The target is the bacterial protein-N(pi)-phosphohistidine--D-fructose phosphotransferase, possibly a single domain of it.

Target sequence: MNIVAVTACPTGIAHTYMAAERLEKAARRLGHTIKVETQGAMGIENELSADDIAHADVVILAAGIAVRNRDRFEGMRIVEVPVQDAIKDPERVVAGLGT

Starting minibinder: GSSRFHISAFGEAALERLARRYPLLRDVLERFRRSVERYIERNGGISPAVRRRVRRRARRMARELAEHFQRQGIDVSPDDMLAMVAIFLGIDVF

The predicted pose of the binder on its target:
């Protein structure tokens, strides 16, 4: 399936990047496409385009804070997890998107 | 080529040791380096203000990484990690 994700961390940069790297590798290993936007102290990076969102089957929000521009995902299937879960067990997060 | 990264012998040895124990480290630092490059471009190049903001971000990055490794039982200080981050970013940025 086509996955879009946002990782966001209230105090940091490293955990946002760790979560992004881990989700990308897990989704690809499980045969999905994925694009991850990061929202941290460096600002919004790898921002999801309107086309990315329009083609997505599911949104993963891996955040310790409110996600900026969340209204872009209105009406979509959203799966929310703590950022630490995306770092510790990304395969469970991706596999948990289910059927 | 022009993307070739130059690391001092001191920082390179420390980075290599950590990267063997935690393979994610190099990927995370590479993502940070690309982010800093884009930040510099967006702000019209390196100025005193841009350099200060990059240094502040590098210190935050270093604290987070040091805390992460310390929870794993690895004895690395925020200052040690900052030296590695600074070397990874390059002298001209820092």

All structures and binding outcomes described here are computed predictions, and none has been measured.

## Candidate 1: Y39R

Y39R, in the binder's second helix, ranks better than the starting design. The tyrosine only grazes target M42, whereas the long, flexible arginine donates a hydrogen bond to that residue's backbone, a plausible source of the gain. Elsewhere, binder E64 gains a hydrogen bond to target H15, and binder S35 loses one to target Y17. This candidate becomes the parent sequence.

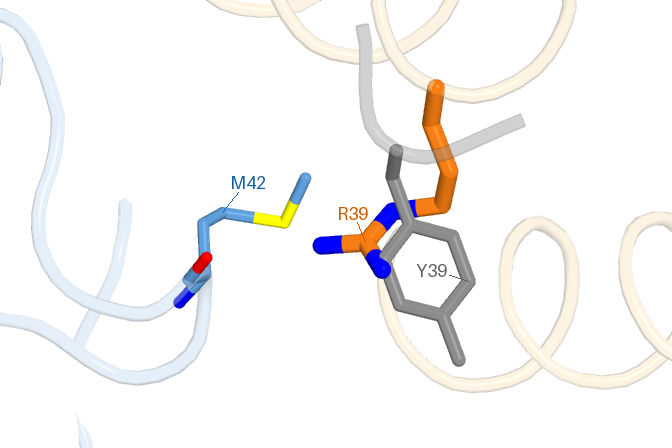
Y39R beside target M42, with the old side chain in gray, the new one in orange and the target in blue. The close-ups each come from a single predicted structure, whose polar contacts are dashed; only those that persist from model to model count as bonds in the text.

## Candidate 2: L24D/S35D/F69L

L24D/S35D/F69L comes out far behind in the prediction, with no reliable placement on the target. In the parent, L24 rests against target M18 and R22, S35 hydrogen-bonds to target E45, and F69 has no lasting contact. One aspartate thus puts charge on a greasy patch, and the other faces a like charge. Either could be costly, and the parent is kept.

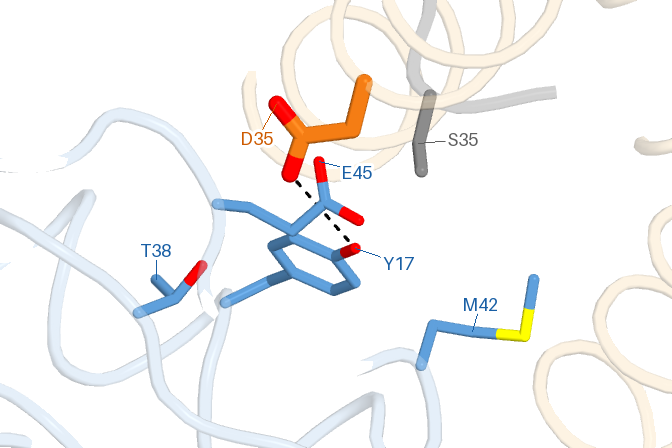
S35D with target Y17, T38, M42 and E45.

## Candidate 3: L24W/R57L/M61F/H68F

L24W/R57L/M61F/H68F is more likely to bind, by the model. W24 keeps the leucine's contacts with target M18 and R22. In the third helix, L57 gives up a hydrogen bond to the backbone of target A41 but packs against I13, A41 and M42. F61 reaches target I13 as well as A14, and F68 replaces histidine against target M18.

Broader nonpolar surfaces probably suit these exposed hydrophobic residues, although no single mutation can take the credit. All four are carried forward.

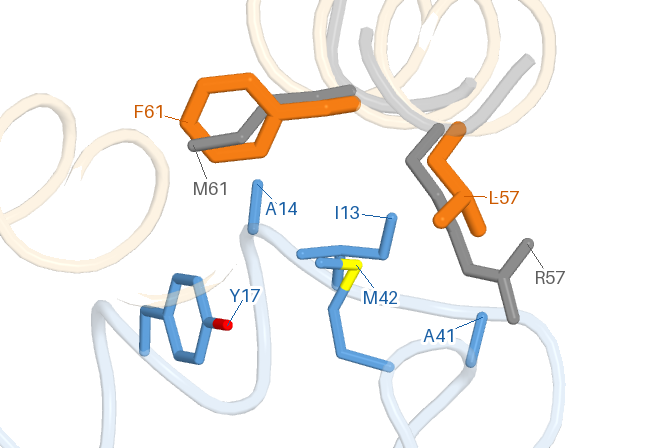
R57L and M61F with target I13, A14, Y17, A41 and M42.

## Candidate 4: R60Q

R60Q ranks level with the parent sequence. The arginine lies against target I13 and A41; glutamine keeps I13, leaves A41 and hydrogen-bonds to the backbone of target T11. The trade appears even, suggesting that this third-helix position needs no positive charge. The mutation is not adopted.

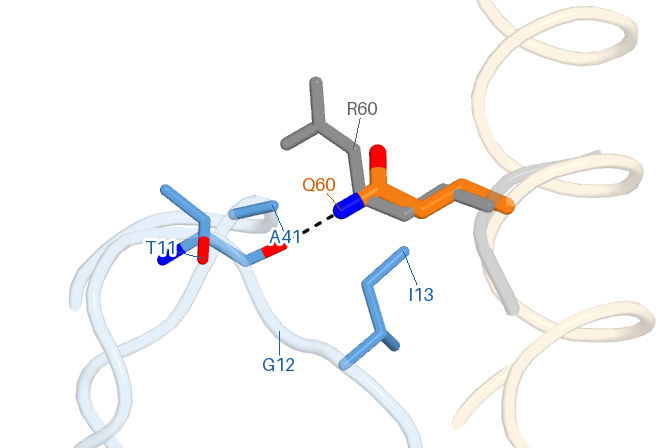
R60Q with target T11, G12, I13 and A41.

## Candidate 5: R39Y/F61M/E64Q

R39Y/F61M/E64Q scores below the parent, which stays in place. Binder E64 hydrogen-bonds to the backbone of target I13, A14 and H15, and to the H15 side chain. This is the start of a target helix, where free backbone NH groups welcome a negative charge. Neutral Q64 bonds to the backbone of target T11, I13 and A14 but loses H15.

M61 still touches target I13 and A14, while Y39 loses the arginine's slight contact with target M42, and binder F32 also leaves M42. The lost charge at 64 is a reasonable suspect, but two earlier mutations are undone alongside it.

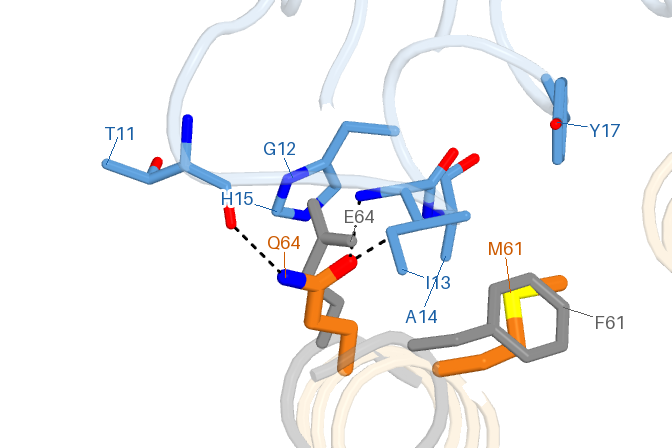
E64Q and F61M with target T11, G12, I13, A14, H15 and Y17.

## Candidate 6: V28L

The single mutation V28L is predicted to be harmful. Both side chains pack from the second helix against target Y17, M18 and E21, yet with leucine, binder W24 loses target R22 and binder E64 no longer packs against target H15. Valine seems to fit this space already, so a larger residue may nudge its neighbors out of position. V28 stays.

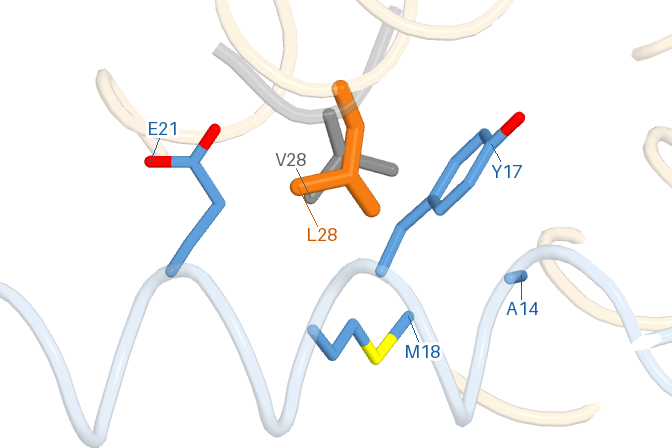
V28L with target A14, Y17, M18 and E21.

## Candidate 7: S2P/D27P/R60T

S2P/D27P/R60T comes out ahead in the prediction. Position 2 lies in a loop and makes no steady target contact in either form. D27 forms a salt bridge with target K25 but also sits close to the negative target E21; proline gives up both charge interactions and still packs against E21. T60 keeps target I13 and loses A41, while binder F61 gains target Y17.

Relief of the repulsion may contribute, as may the extra aromatic packing, but these effects are not separated. The three mutations enter the parent sequence.

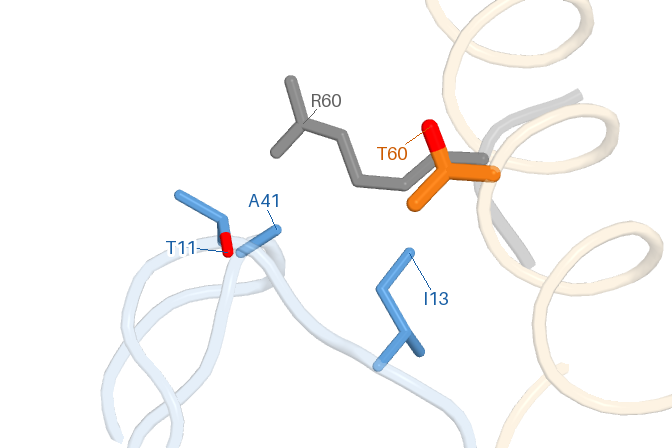
R60T with target T11, I13 and A41.

## Candidate 8: W24L/V28F/F68K

With W24L/V28F/F68K, the design ranks far worse and is dropped. L24 touches target E21 instead of M18 and R22. K68 keeps target M18 but loses the phenylalanine's contact with target I87. F28 has the same partners as valine, yet binder P27 and R31 both lose target E21, salt bridge included, and R31 picks up a hydrogen bond to target T38. Crowding at 28 would agree with V28L, though thinner hydrophobic cover on M18 may matter too.

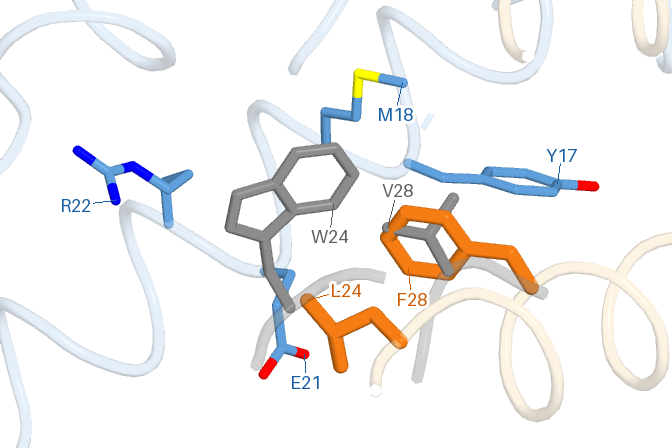
V28F and W24L with target Y17, M18, E21 and R22.

## Candidate 9: F10E/Y22F/E37Q/D92N

F10E/Y22F/E37Q/D92N is predicted to be harmless, with no gain either. These binder positions lie in the first helix, the second helix and two loops, and none holds a target contact before or after. That probably explains why several charge changes pass unnoticed. The parent is unchanged.

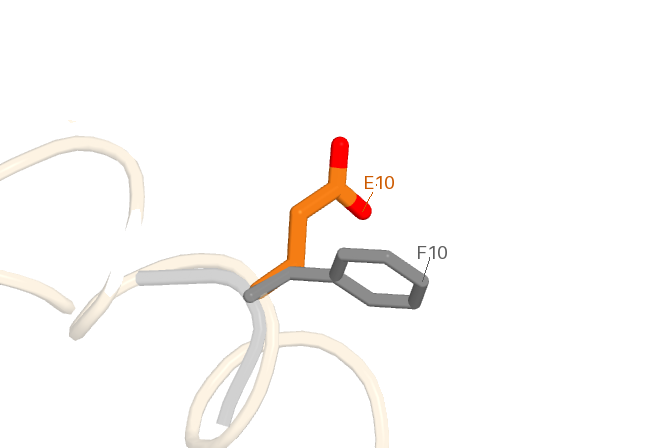
F10E, with no target residue near enough to be drawn.

## Candidate 10: R38E/R39K/L65V/R71N

R38E/R39K/L65V/R71N scores about even with the parent and is not kept. E38 turns a salt bridge with target E45 into a like-charge encounter. K39 packs against target M42 and hydrogen-bonds to its backbone, where the parent's arginine now only brushes A41 and M42. V65 touches target M18 instead of A14, and N71 loses a marginal contact with target H15. The salt bridge from 38 appears dispensable, unless the other mutations compensate for it.

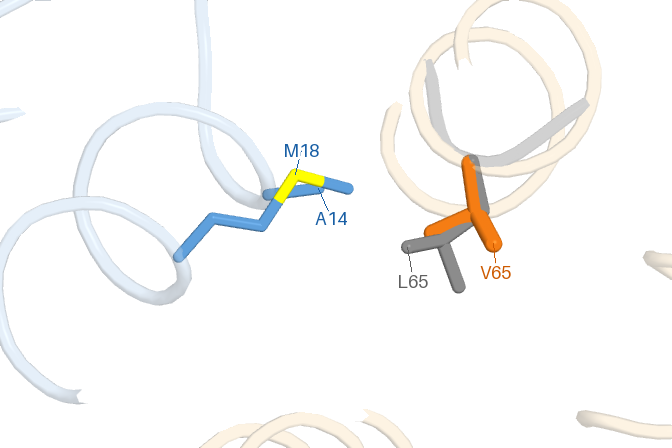
L65V with target A14 and M18.

## Candidate 11: E41R

E41R leaves the design about as likely to bind, by the model. Neither side chain at this second-helix position engages the target, so the charge reversal presumably has little to act on. The parent keeps its glutamate.

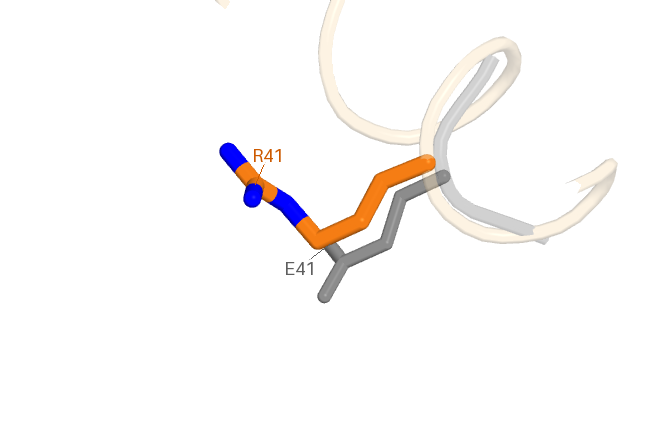
E41R, with no target residue within drawing range.

## Candidate 12: S35D

On its own, S35D scores far below the parent sequence. Serine donates a hydrogen bond to target E45, whereas aspartate presses a second negative charge against it. New interactions, a hydrogen bond from D35 to target Y17 and a salt bridge from binder R42 to E45, do not make up the loss. Binder V28 and R31 also stop packing against target E21, and binder E64 loses its bond to the target H15 backbone.

Repulsion at 35 probably shifts the wider interface, and this mutation could account for much of the result with candidate 2. Serine is retained.

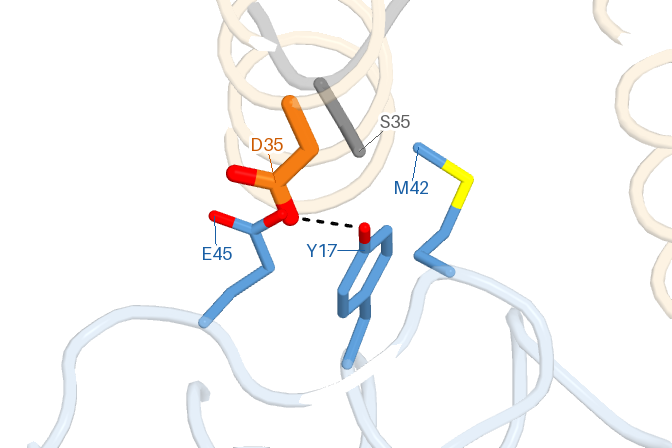
S35D with target Y17, M42 and E45.

## Candidate 13: W24L/R39Y/L57R

W24L/R39Y/L57R, which restores three starting residues, ranks worse and is set aside. L24 touches target M18, E21 and R22, and R57 keeps target I13 and M42 while regaining its bond to the A41 backbone. Y39 has no steady contact, and binder V28 loses target E21. As in candidate 5, tyrosine at 39 comes with a hydrogen bond from binder S35 to target Y17.

The contacts alone do not explain the drop well. It does agree with the preference for arginine at 39 seen in candidate 1, and the smaller side chain at 24 may add to it.

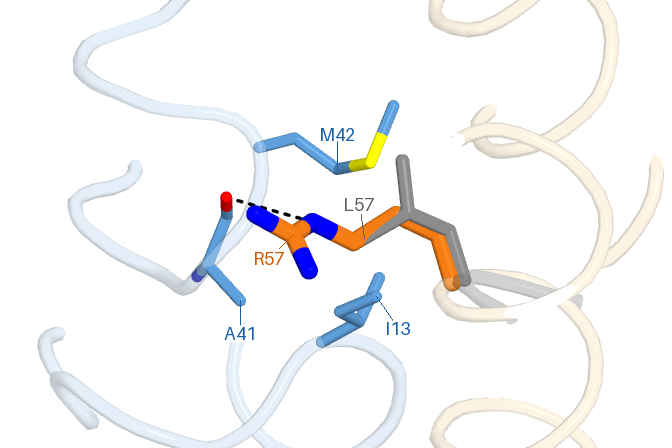
L57R with target I13, A41 and M42.

## Candidate 14: R39N/F61L/E64L

R39N/F61L/E64L is far less likely to bind, by the model, and no dependable complex emerges. Leucine at 64 cannot accept the hydrogen bonds that glutamate receives from target I13, A14 and H15. L61 removes the ring lying against target I13, A14 and Y17, and N39 shortens the reach toward target M42. Leaving backbone NH groups without a partner is a likely cost, though it is not tested alone. The parent stands.

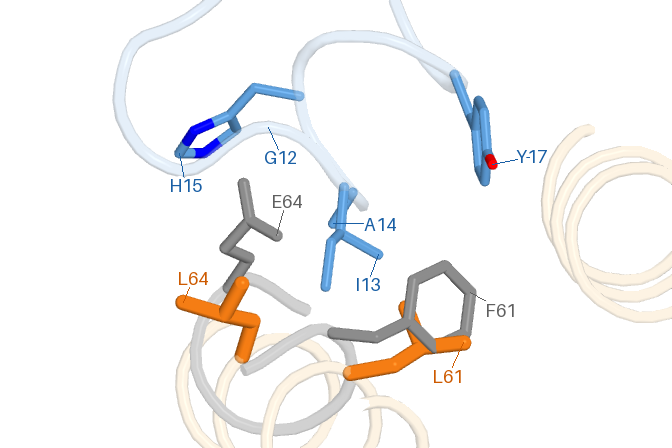
E64L and F61L with target G12, I13, A14, H15 and Y17.

## Candidate 15: W24Y/S35Y/F61V/L65Y

The prediction puts W24Y/S35Y/F61V/L65Y far behind, without a trustworthy binding arrangement, so none of it is kept. Bulky tyrosines replace S35 beside target E45 and L65 beside target A14, while smaller residues replace W24 over target M18 and F61 over target I13. Crowding in some places and gaps in others could spoil the fit, but there are no reliable new contacts to check this against.

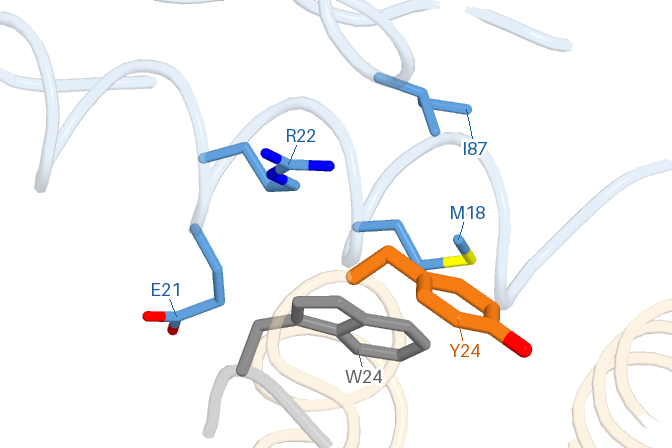
W24Y, laid onto the parent's pose, with target M18, E21, R22 and I87.

## Candidate 16: P27A/F32M/R38I/F61L

P27A/F32M/R38I/F61L is predicted to be very harmful. A27 still touches target E21, but M32 and L61 both lose target Y17, and I38 cannot form the salt bridge with target E45. Binder V28 and R31 also lose packing against E21, and binder E64 loses its bond to the target H15 backbone. Since candidate 10 tolerates losing that salt bridge, removal of the two aromatic rings is the likelier cause. The parent carries on.

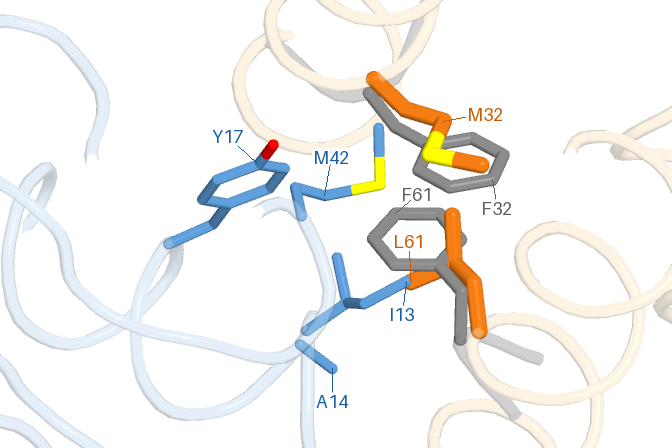
F32M and F61L with target I13, A14, Y17 and M42.

## Candidate 17: E41R/R51Y/L57R/T60Q

E41R/R51Y/L57R/T60Q ranks alongside the parent without replacing it. Binder positions 41 and 51 stay clear of the target. R57 covers target I13 and M42 as leucine does and adds A41, probably using its long aliphatic stem. Q60 keeps target I13 and bonds to the T11 backbone. Binder F61 loses target Y17 and binder E64 loses its hydrogen bonds to target H15, so those particular contacts seem replaceable here.

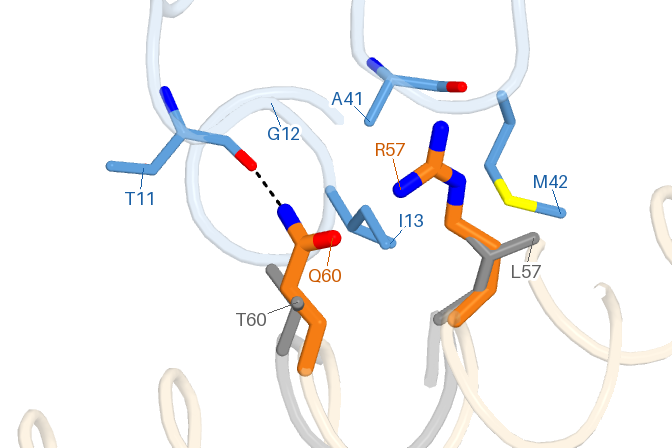
L57R and T60Q with target T11, G12, I13, A41 and M42.

## Candidate 18: W24F/V28S/F32Y

W24F/V28S/F32Y ranks far worse than the parent and is discarded. F24 keeps target M18 and R22, and Y32 keeps target I13, Y17 and M42. The visible loss is at S28, which retains target Y17 but no longer reaches M18 or E21. A small polar residue may leave this site underfilled, although the smaller ring at 24 and the added hydroxyl at 32 could also cost something.

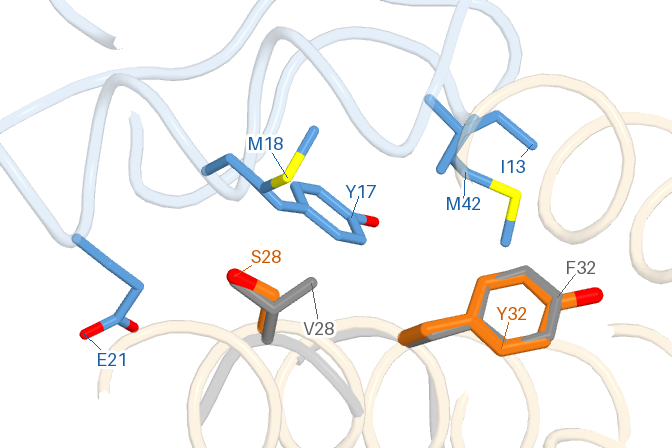
F32Y and V28S with target I13, Y17, M18, E21 and M42.

## Candidate 19: R31F/V36I/L57F/F68R

R31F/V36I/L57F/F68R falls far behind in the prediction, and the model cannot place it with confidence. F31 cannot form the arginine's salt bridges with target E21 and E24, and R68 brings charge to the site facing target M18 and I87. I36 and F57 add bulk near target M42. The two changes in charge are plausible causes, but neither is isolated, and the parent is retained.

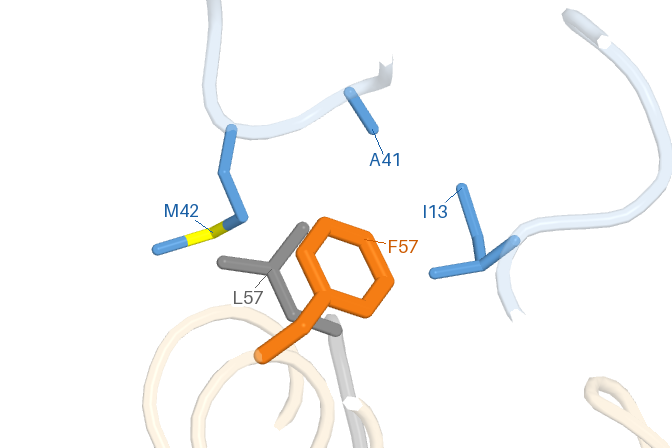
L57F with target I13, A41 and M42.

## What the target wants

The best design overall is candidate 7, carrying S2P/L24W/D27P/Y39R/R57L/R60T/M61F/H68F. It ranks far better than the start, and its interface is predicted with confidence.

Final sequence: GPSRFHISAFGEAALERLARRYPWLRPVLERFRRSVERRIERNGGISPAVRRRVRRLARTFARELAEFFQRQGIDVSPDDMLAMVAIFLGIDVF

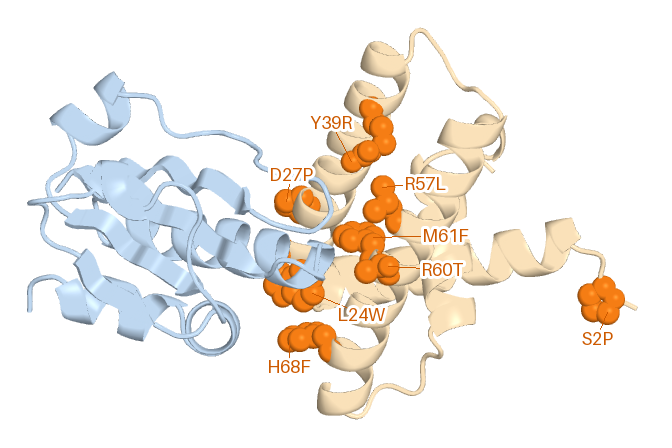
The final complex, with the target in pale blue, the binder in pale orange and side chains that differ from the start as orange spheres.

The predictions favor a binder whose second and third helices cover target I13, A14, Y17, M18 and M42 with nonpolar side chains. Binder W24 and F68 lie against M18, and F32 and F61 against I13 and Y17, although the evidence for these rings comes from combined mutations. Among them, binder position 28 favors valine: leucine alone ranks worse, and candidates with phenylalanine or serine rank far worse.

Around this core, the favored polar residues match their target partners. Binder E64 caps the target helix at I13 to H15, R31 pairs with target E21 and E24, and a small, neutral S35 bonds to target E45. Binder position 39 favors arginine over tyrosine, with lysine apparently tolerated. Positions 38, 57 and 60 allow more variety, and the tested changes confined to positions away from the interface make little difference.

The clearest thing to avoid is negative charge at binder position 35, next to target E45. The predictions also argue against resizing V28 and, less directly, against an acid at 27, charged residues at 24 or 68, trimming the aromatic rings, or removing the charges of R31 and E64.